# Substitutions in a minibinder against a CinA C-terminal domain-containing protein

The target is a CinA C-terminal domain-containing protein from the Terrabacteria group.

Target sequence: MNKVVELLIKNNKTISTMESCTGGALVNAITNIPGASEVLKFSAVTYSNEYKIKLGVDSKIIDKYTVYSIETADEMSKVISNYTNSNYGVGITGKLSRPDINNPYGEDNLVFVSIYNKDNNKYYHKEIKVDKITREENKNIIIEEIITMLINIIN

Starting minibinder sequence: QNPYEPLDLEIDGYDLRARQDDDDLNVRVRFADGNLILANVTNPDSDDGAEIDLHTSDGSPIESPEQEAIIREAVRRAVRAFRASRQ

Backbone model:
């Protein structure tokens, strides 16, 4: 995360985030870095569909694809970028679950990440299968993937 | 037409999804091997003025100029199909 904040400051860019299943782990990782207040202006933890919609996520996208989709993550990343006029928006949605014989699900342990670059209207995607024992470990994996993506994207 | 309604296509073994995003068109290209390329298309309604900007889904560099050229042509075809579906 240090490198991400450094690149944002160097390039005079800002970032905002809309998290769901990660519960604020991304914004926490950002705010742990000195200089974060220069680049991070707003983050939302939209733990319900209602509050995603209130912030501007299109309800028709949620109805068609569910909140467990890259299409919803793209809405989240674009919405938070536009709401704050940030250069980059990050949207995270999905399920943090470990394998369990009592939960036979096809979408369990799958997290969708979208990074939106407002400057050129580009989206970047990652679908992350999480398989660690704790939710905290799984959140850390997601944050590491986002760090890698942001290092590739920020210029 | 609903501006949020995507168009799904198969072109030369690639699965493409084209969707409207403000004034631009976004095209997702999935390869037979599971690799993913994304395109932002500016001026998508222009006959010869549409610009296609390709990138990998995670922001890493595209490694093959030959593959990039093939995908760019598939995206051009998807843009035309999307325009035709909106008439």
């Amino acid at each position: 995360m240090n490198k991400v904040v450094e690149l944002l400051i160097k390039n005079n860019k800002t970032i905002s985030t809309m998290e769901s299943c990660t519960g604020g782990a991304l914004v926490n990782a950002i705010t742990n870095i000195p200089g974060a207040s220069e680049v991070l202006k707003f983050s939302a933890v939209t733990y319900s569909n209602e509050y995603k919609i209130k912030l501007g996520v299109d309800s028709k996208i949620i109805d068609k694809y569910t909140v467990y989709s890259i299409e919803t993550a793209d809405e989240m990343s674009k919405v938070i970028s536009n709401y704050t006029n940030s250069n980059y928006g990050v949207g995270i949605t999905g399920k943090l679950s470990r394998p369990d014989i009592n939960n036979p699900y096809g979408e369990d342990n799958l997290v969708f990440v979208s990074i939106y670059n407002k400057d050129n209207n580009k989206y970047y995607h990652k679908e992350i299968k999480v398989d660690k024992i704790t939710r905290e470990e799984n959140k850390n994996i997601i944050i590491e993937e986002i760090i890698t993506m942001l290092i590739n994207i920020i210029n | 037409q609903n501006p949020y309604e995507p168009l799904d296509l198969e072109i030369d073994g690639y699965d493409l999804r084209a969707r409207q995003d403000d004034d631009d068109l976004n095209v997702r290209v999935r390869f037979a091997d599971g690799n993913l390329i994304l395109a932002n298309v500016t001026n998508p309604d222009s006959d010869d003025g549409a610009e296609i900007d390709l990138h990998t889904s995670d922001g890493s560099p595209i490694e093959s100029p030959e593959q990039e050229a093939i995908i760019r042509e598939a995206v051009r075809r998807a843009v035309r199909a999307f325009r035709a579906s909106r008439q």

All structures and effects here come from comparing computer predictions of the interface, and none is measured.

## S60T

What happens when the binder's Ser60 becomes threonine?

The design ranks lower than the parent sequence. Both residues only graze the target's Asn152 from their loop. Elsewhere, binder Pro6 gains packing against target Tyr65, but the backbone of binder Asp58 loses its hydrogen bond to Asn152. The branched threonine may disturb the loop's shape.

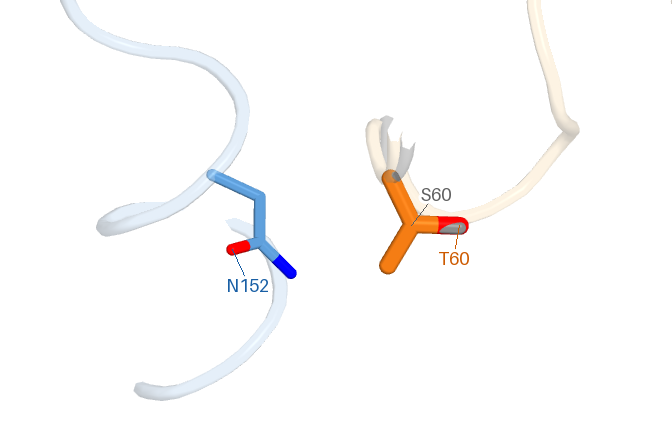
S60T beside target Asn152, with the old side chain gray, the new one orange and target residues blue. These views use one predicted model apiece and draw its polar contacts as dashes; some don't hold up in repeat predictions, and the text doesn't count them.

## Y4F

Does it matter if the binder's Tyr4 loses its hydroxyl group?

Y4F is predicted to be harmless, ranking about level with the parent sequence, and is not kept. The tyrosine sits in a loop with no stable target contact, and phenylalanine merely brushes target Lys60, so little seems to be at stake.

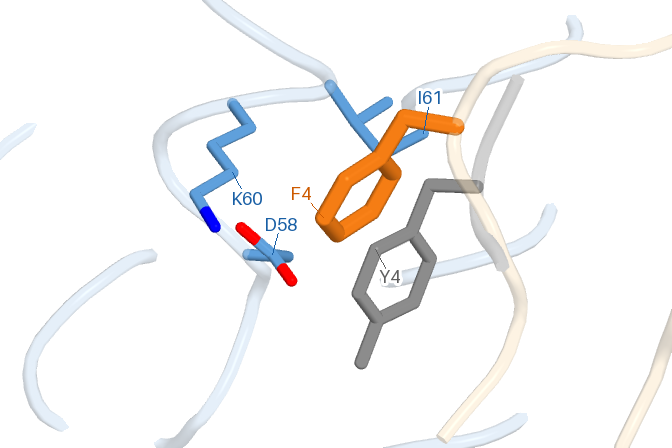
Y4F with target Asp58, Lys60 and Ile61.

## Y4M and D53R

How does the binder fare with methionine at 4 and arginine at 53?

It is far less likely to bind, by the model, which finds no reliable placement for it. Tyr4 has no lasting contact to lose, whereas Asp53, on the binder's fifth strand, packs against target Lys122 and forms a salt bridge with it. Putting a positive charge opposite that lysine is the likelier cause, though the substitutions are not separated.

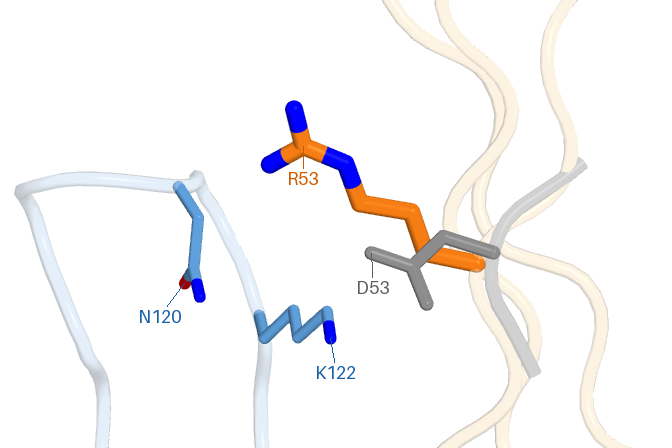
D53R laid onto the parent's pose, with target Asn120 and Lys122.

## D21H

What does histidine do in place of the binder's Asp21?

It is expected to hurt badly, and the binder's position becomes uncertain. From the second strand, Asp21 forms a salt bridge with target Lys78, hydrogen-bonds to Asn121 and Tyr123, and rests against the tyrosine. A bulkier, mostly neutral ring probably cannot serve all these partners.

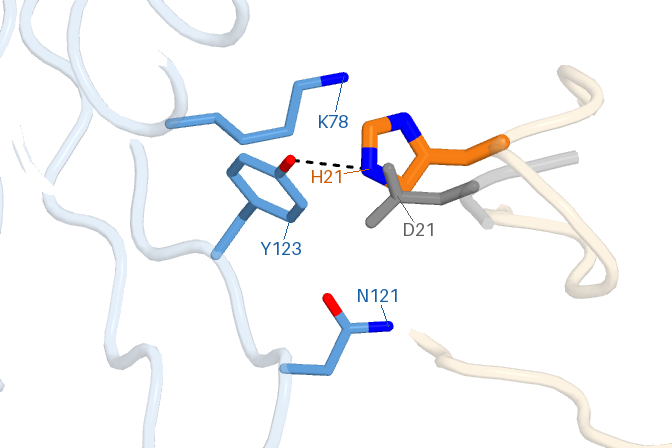
D21H with target Lys78, Asn121 and Tyr123.

## H55W

How does tryptophan compare with the binder's His55?

H55W is predicted to bind worse. Like histidine, tryptophan on this fifth-strand site packs against target Lys122 and Tyr124 and hydrogen-bonds to the backbone of Tyr123. However, binder Asp21 loses its salt bridge to Lys78 and its hydrogen bonds to Asn121 and Tyr123. The larger ring may fit only by shifting the binder.

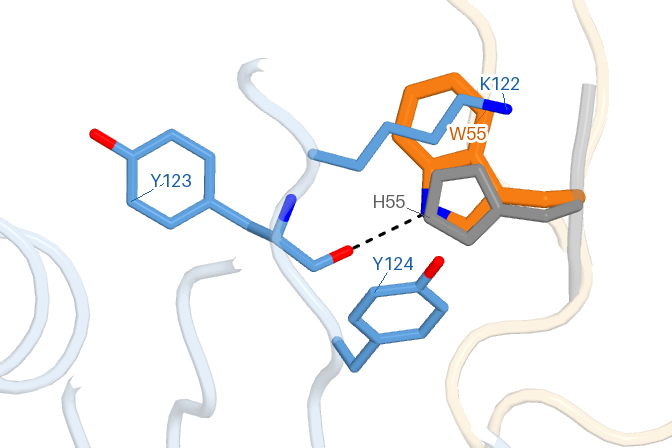
H55W with target Lys122, Tyr123 and Tyr124.

## D53Q

What if the binder's Asp53 becomes glutamine?

The design ranks far lower, with no dependable model of the complex. Glutamine can hydrogen-bond, but it cannot replace the salt bridge to target Lys122. Since the arginine design also removes the acid and also falls sharply, negative charge appears to matter here.

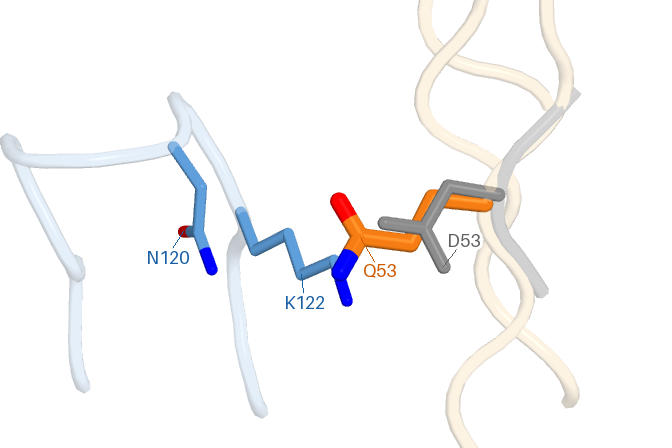
D53Q laid onto the parent's pose, with target Asn120 and Lys122.

## H55N

What is the effect of asparagine at binder position 55?

H55N is predicted to be very harmful, and the model cannot settle on a binding position. Asparagine retains hydrogen-bonding ability but offers less surface to target Lys122 and Tyr124. Together with the milder loss for tryptophan, this suggests the site suits a ring of about histidine's size.

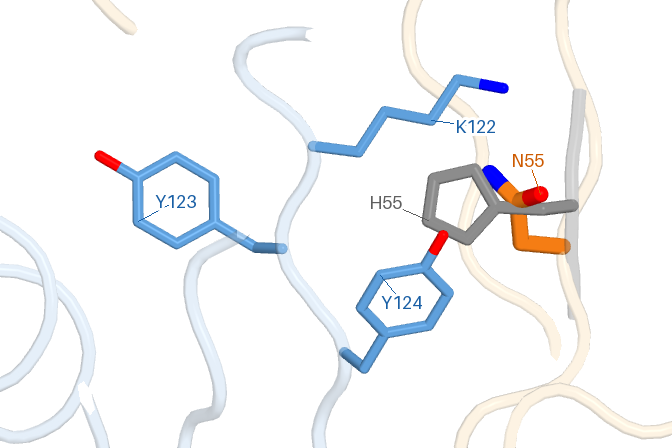
H55N with target Lys122, Tyr123 and Tyr124.

## D58M

How does methionine fare in place of the binder's Asp58?

Binding becomes much less likely, by the model, and no trustworthy complex emerges. In the parent sequence, this loop residue bonds to target Asn152 through its backbone, which methionine could also do, so that contact does not explain the drop. The acid may support the loop or complement nearby target Lys126.

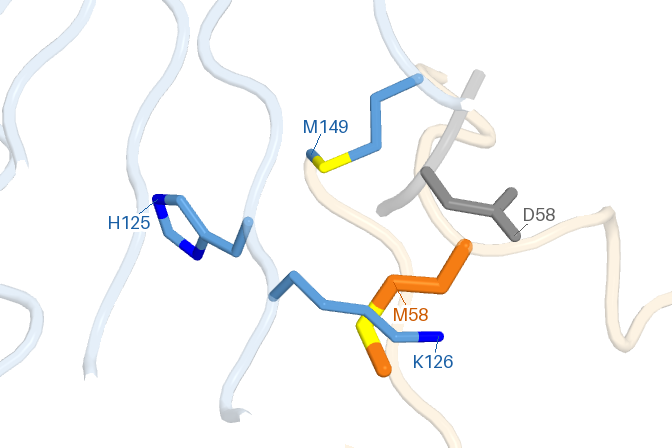
D58M laid onto the parent's pose, with target His125, Lys126 and Met149.

## L38F

What follows when the binder's Leu38 becomes phenylalanine?

The design is predicted to bind far worse, and its placement is unresolved. Leu38 projects from the fourth strand and packs against target His125. A larger, rigid ring may crowd the space between the proteins.

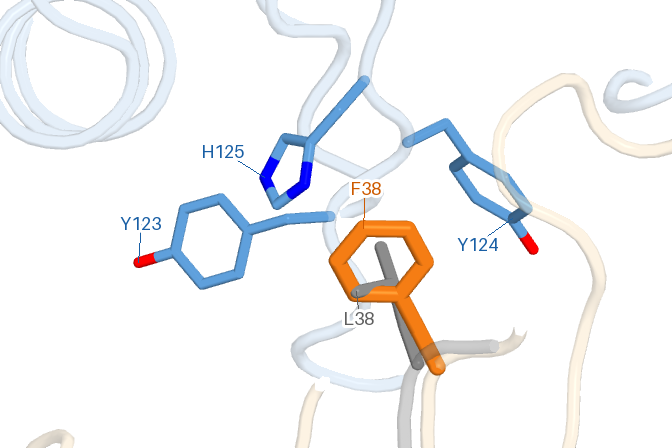
L38F with target Tyr123, Tyr124 and His125.

## R19A and N40D

What comes of pairing alanine at binder position 19 with aspartate at 40?

The pair is expected to hurt severely, leaving no convincing pose. Arg19, on the second strand, forms a salt bridge with target Asp74 that alanine cannot make. Asn40, on the fourth, hydrogen-bonds to the backbone of target Asn121, and aspartate lacks its hydrogen-donating amide. Either loss could be responsible.

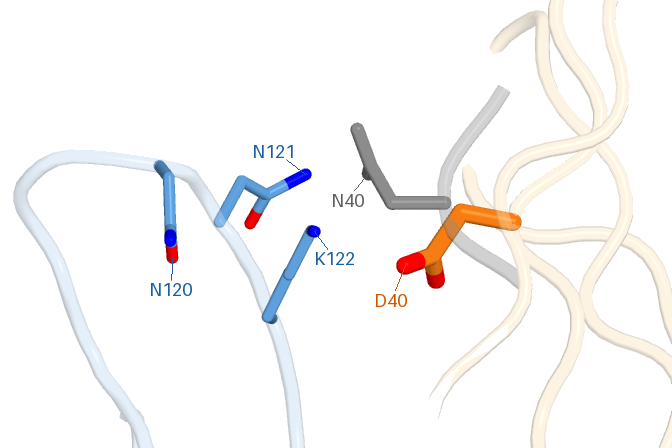
N40D with target Asn120, Asn121 and Lys122.

## D21P

How does the binder respond to proline at position 21?

It ranks far below the parent sequence and cannot be placed with confidence. Like histidine, proline removes the carboxylate that engages target Lys78, Asn121 and Tyr123, a plausible shared cause. Proline also lacks the backbone hydrogen used in strand pairing.

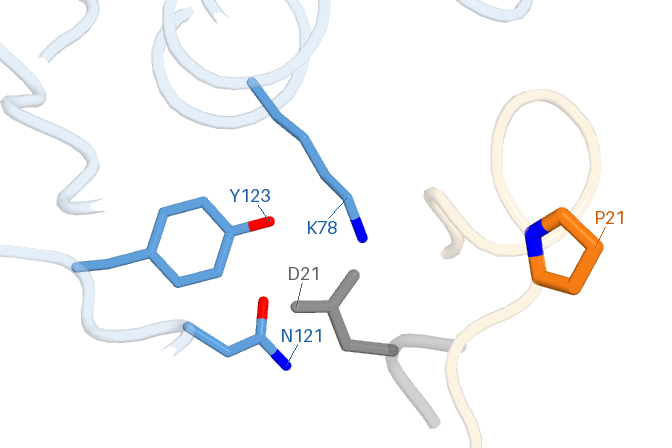
D21P laid onto the parent's pose, with target Lys78, Asn121 and Tyr123.

## E5D and D24P

What if the binder takes aspartate at 5 and proline at 24?

Predicted binding is much worse, with no well-defined arrangement of the chains. Shortening the loop residue Glu5 could weaken its salt bridge to target Lys64. Proline removes the Asp24 side chain that hydrogen-bonds to target Asn121 and may distort the third strand. The blame cannot be divided between them.

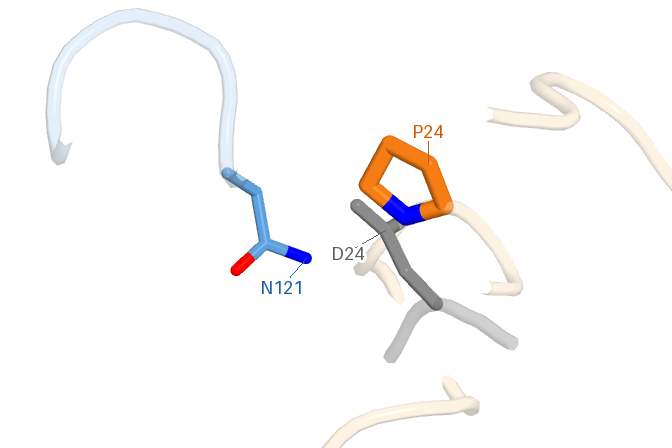
D24P with target Asn121.

## P6N and G59T

How do asparagine at 6 and threonine at 59 affect the binder?

Together they are predicted to be very harmful, and the pose becomes unreliable. Both sites lie in loops and make only glancing contact, Pro6 with target Lys64 and Tyr65, and Gly59 with target Tyr124, Asn152 and Ile153. These contacts explain little, but replacing either proline or glycine can change a loop's shape.

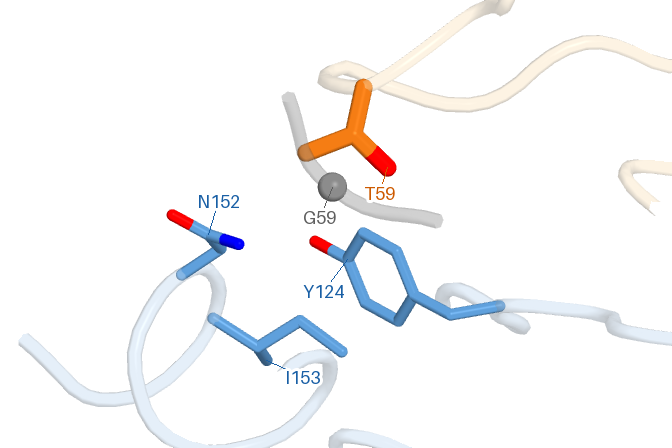
G59T with target Tyr124, Asn152 and Ile153.

## L38A

What does alanine do at binder position 38?

L38A ranks higher and becomes the parent sequence. Alanine gives up leucine's packing on target His125 and only skims Tyr123, while binder Arg28 now lies against His125. Binder Asn40 switches its hydrogen bond from the backbone of Asn121 to that of Asn120. Binder Asn26 loses its packing on Tyr123, and Asp58 its bond to Asn152.

This mixed exchange does not clearly explain the gain. Given the result for phenylalanine, a small side chain may leave the surfaces more room to settle.

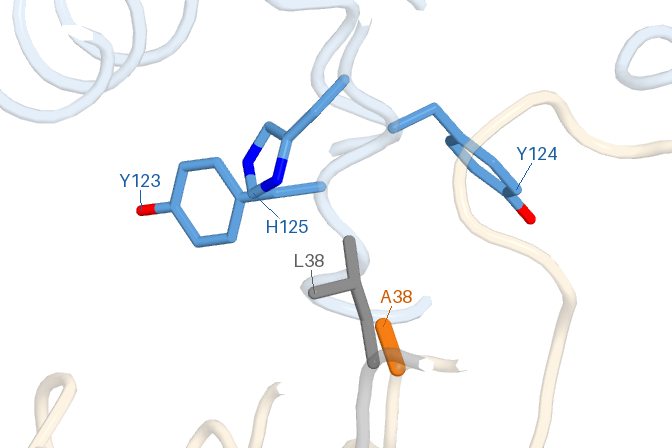
L38A with target Tyr123, Tyr124 and His125.

## G59R

What happens with arginine in place of the binder's Gly59?

It is expected to hurt greatly, and the model finds no secure position for the binder. Glycine lies lightly against target Tyr124, Asn152 and Ile153. The design containing threonine here also drops sharply, so the loop may need glycine's flexibility or have little room for a side chain.

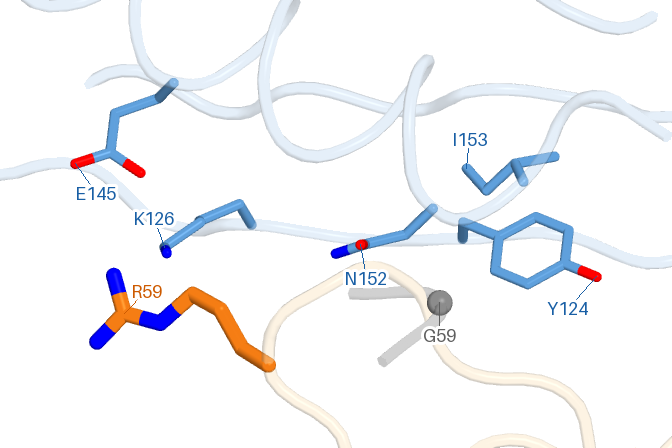
G59R laid onto the parent's pose, with target Tyr124, Lys126, Glu145, Asn152 and Ile153.

## A32P and S57G

How does the binder do with proline at 32 and glycine at 57?

It is more likely to bind, by the model, and both loop substitutions join the parent sequence. Position 32 has no persistent target contact before or after. Gly57 keeps serine's backbone-to-backbone hydrogen bond with target His125.

Elsewhere, binder Arg28 moves from His125 to target Ile70, binder Arg30 gains a salt bridge with Glu127, and binder Asp58 regains its backbone bond to Asn152. Binder Asn40 loses its bond to Asn120. Altered loop geometry may be the reason for the gain, but neither substitution can be credited alone.

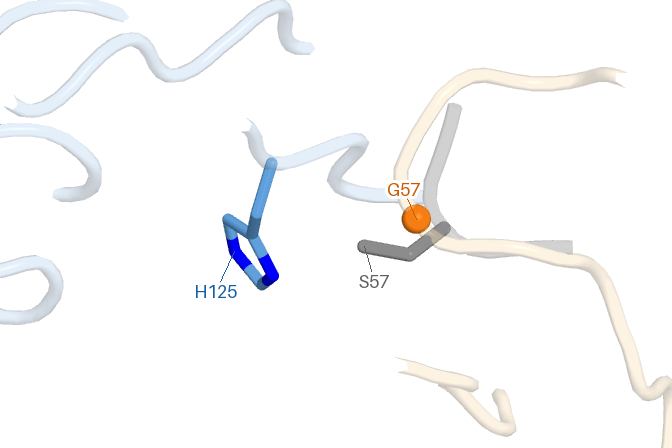
S57G with target His125.

## N26Q

What changes when the binder's Asn26 becomes glutamine?

N26Q is predicted to be helpful and is carried forward. In the parent sequence, this third-strand asparagine scarcely reaches target Tyr123. Glutamine packs against that ring and hydrogen-bonds to the backbone of target Asn121, and binder Asn40 recovers its own bond to that backbone. The extra methylene probably supplies the necessary reach.

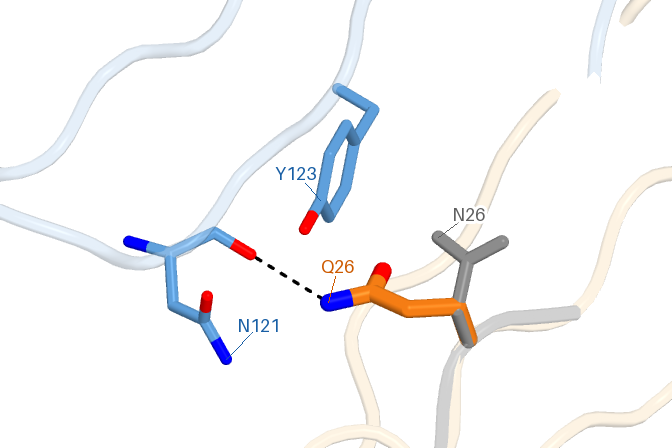
N26Q with target Asn121 and Tyr123.

## The resulting design

Which design ranks highest overall?

The one combining N26Q, A32P, L38A and S57G ranks far above the start, and its interface is predicted with confidence.

Final sequence: QNPYEPLDLEIDGYDLRARQDDDDLQVRVRFPDGNLIAANVTNPDSDDGAEIDLHTGDGSPIESPEQEAIIREAVRRAVRAFRASRQ

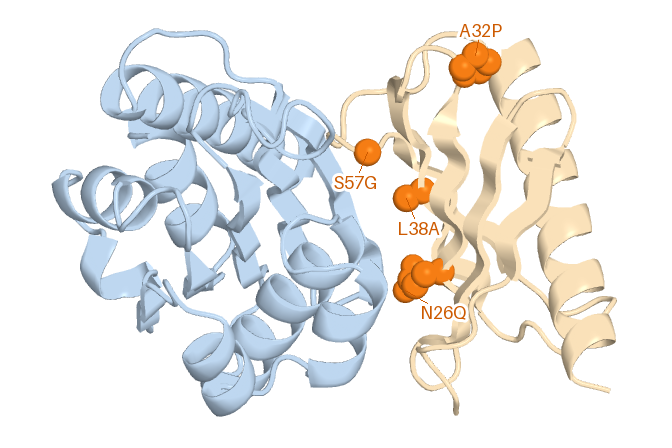
The final complex, with the target pale blue, the binder pale orange and the substituted side chains as orange spheres.

## What this target wants from a binder

The predictions favor a binder that follows the target's strand from Asn121 to Glu127 and matches the charges on the neighboring helix. Binder Asp21 and Asp53, facing target Lys78 and Lys122, have the clearest support as acids. Binder Asp22 also pairs with Lys78, and Asp58 with Lys126. Binder arginines meet the target's acids: Arg17 and Arg28 at Glu71, Arg19 at Asp74, and Arg30 at Glu127. Arg17 and Arg28 also pack against Tyr65 and Ile70, respectively. The arginines' roles rest on modelled contacts, since none is substituted alone.

Along the target's strand, the model prefers histidine at binder position 55, between Lys122 and Tyr124, and glutamine at 26, reaching Tyr123 and Asn121. Binder Asp24 and Asn40 add hydrogen bonds to Asn121, while position 57 pairs with His125 through its backbone and can do so as glycine. Small residues are favored at 38 and 59.

The predictions argue against removing the acids at binder positions 21, 53 and 58, adding bulk at 38 or 59, replacing His55 with a larger ring or a small amide, and branching the side chain at 60.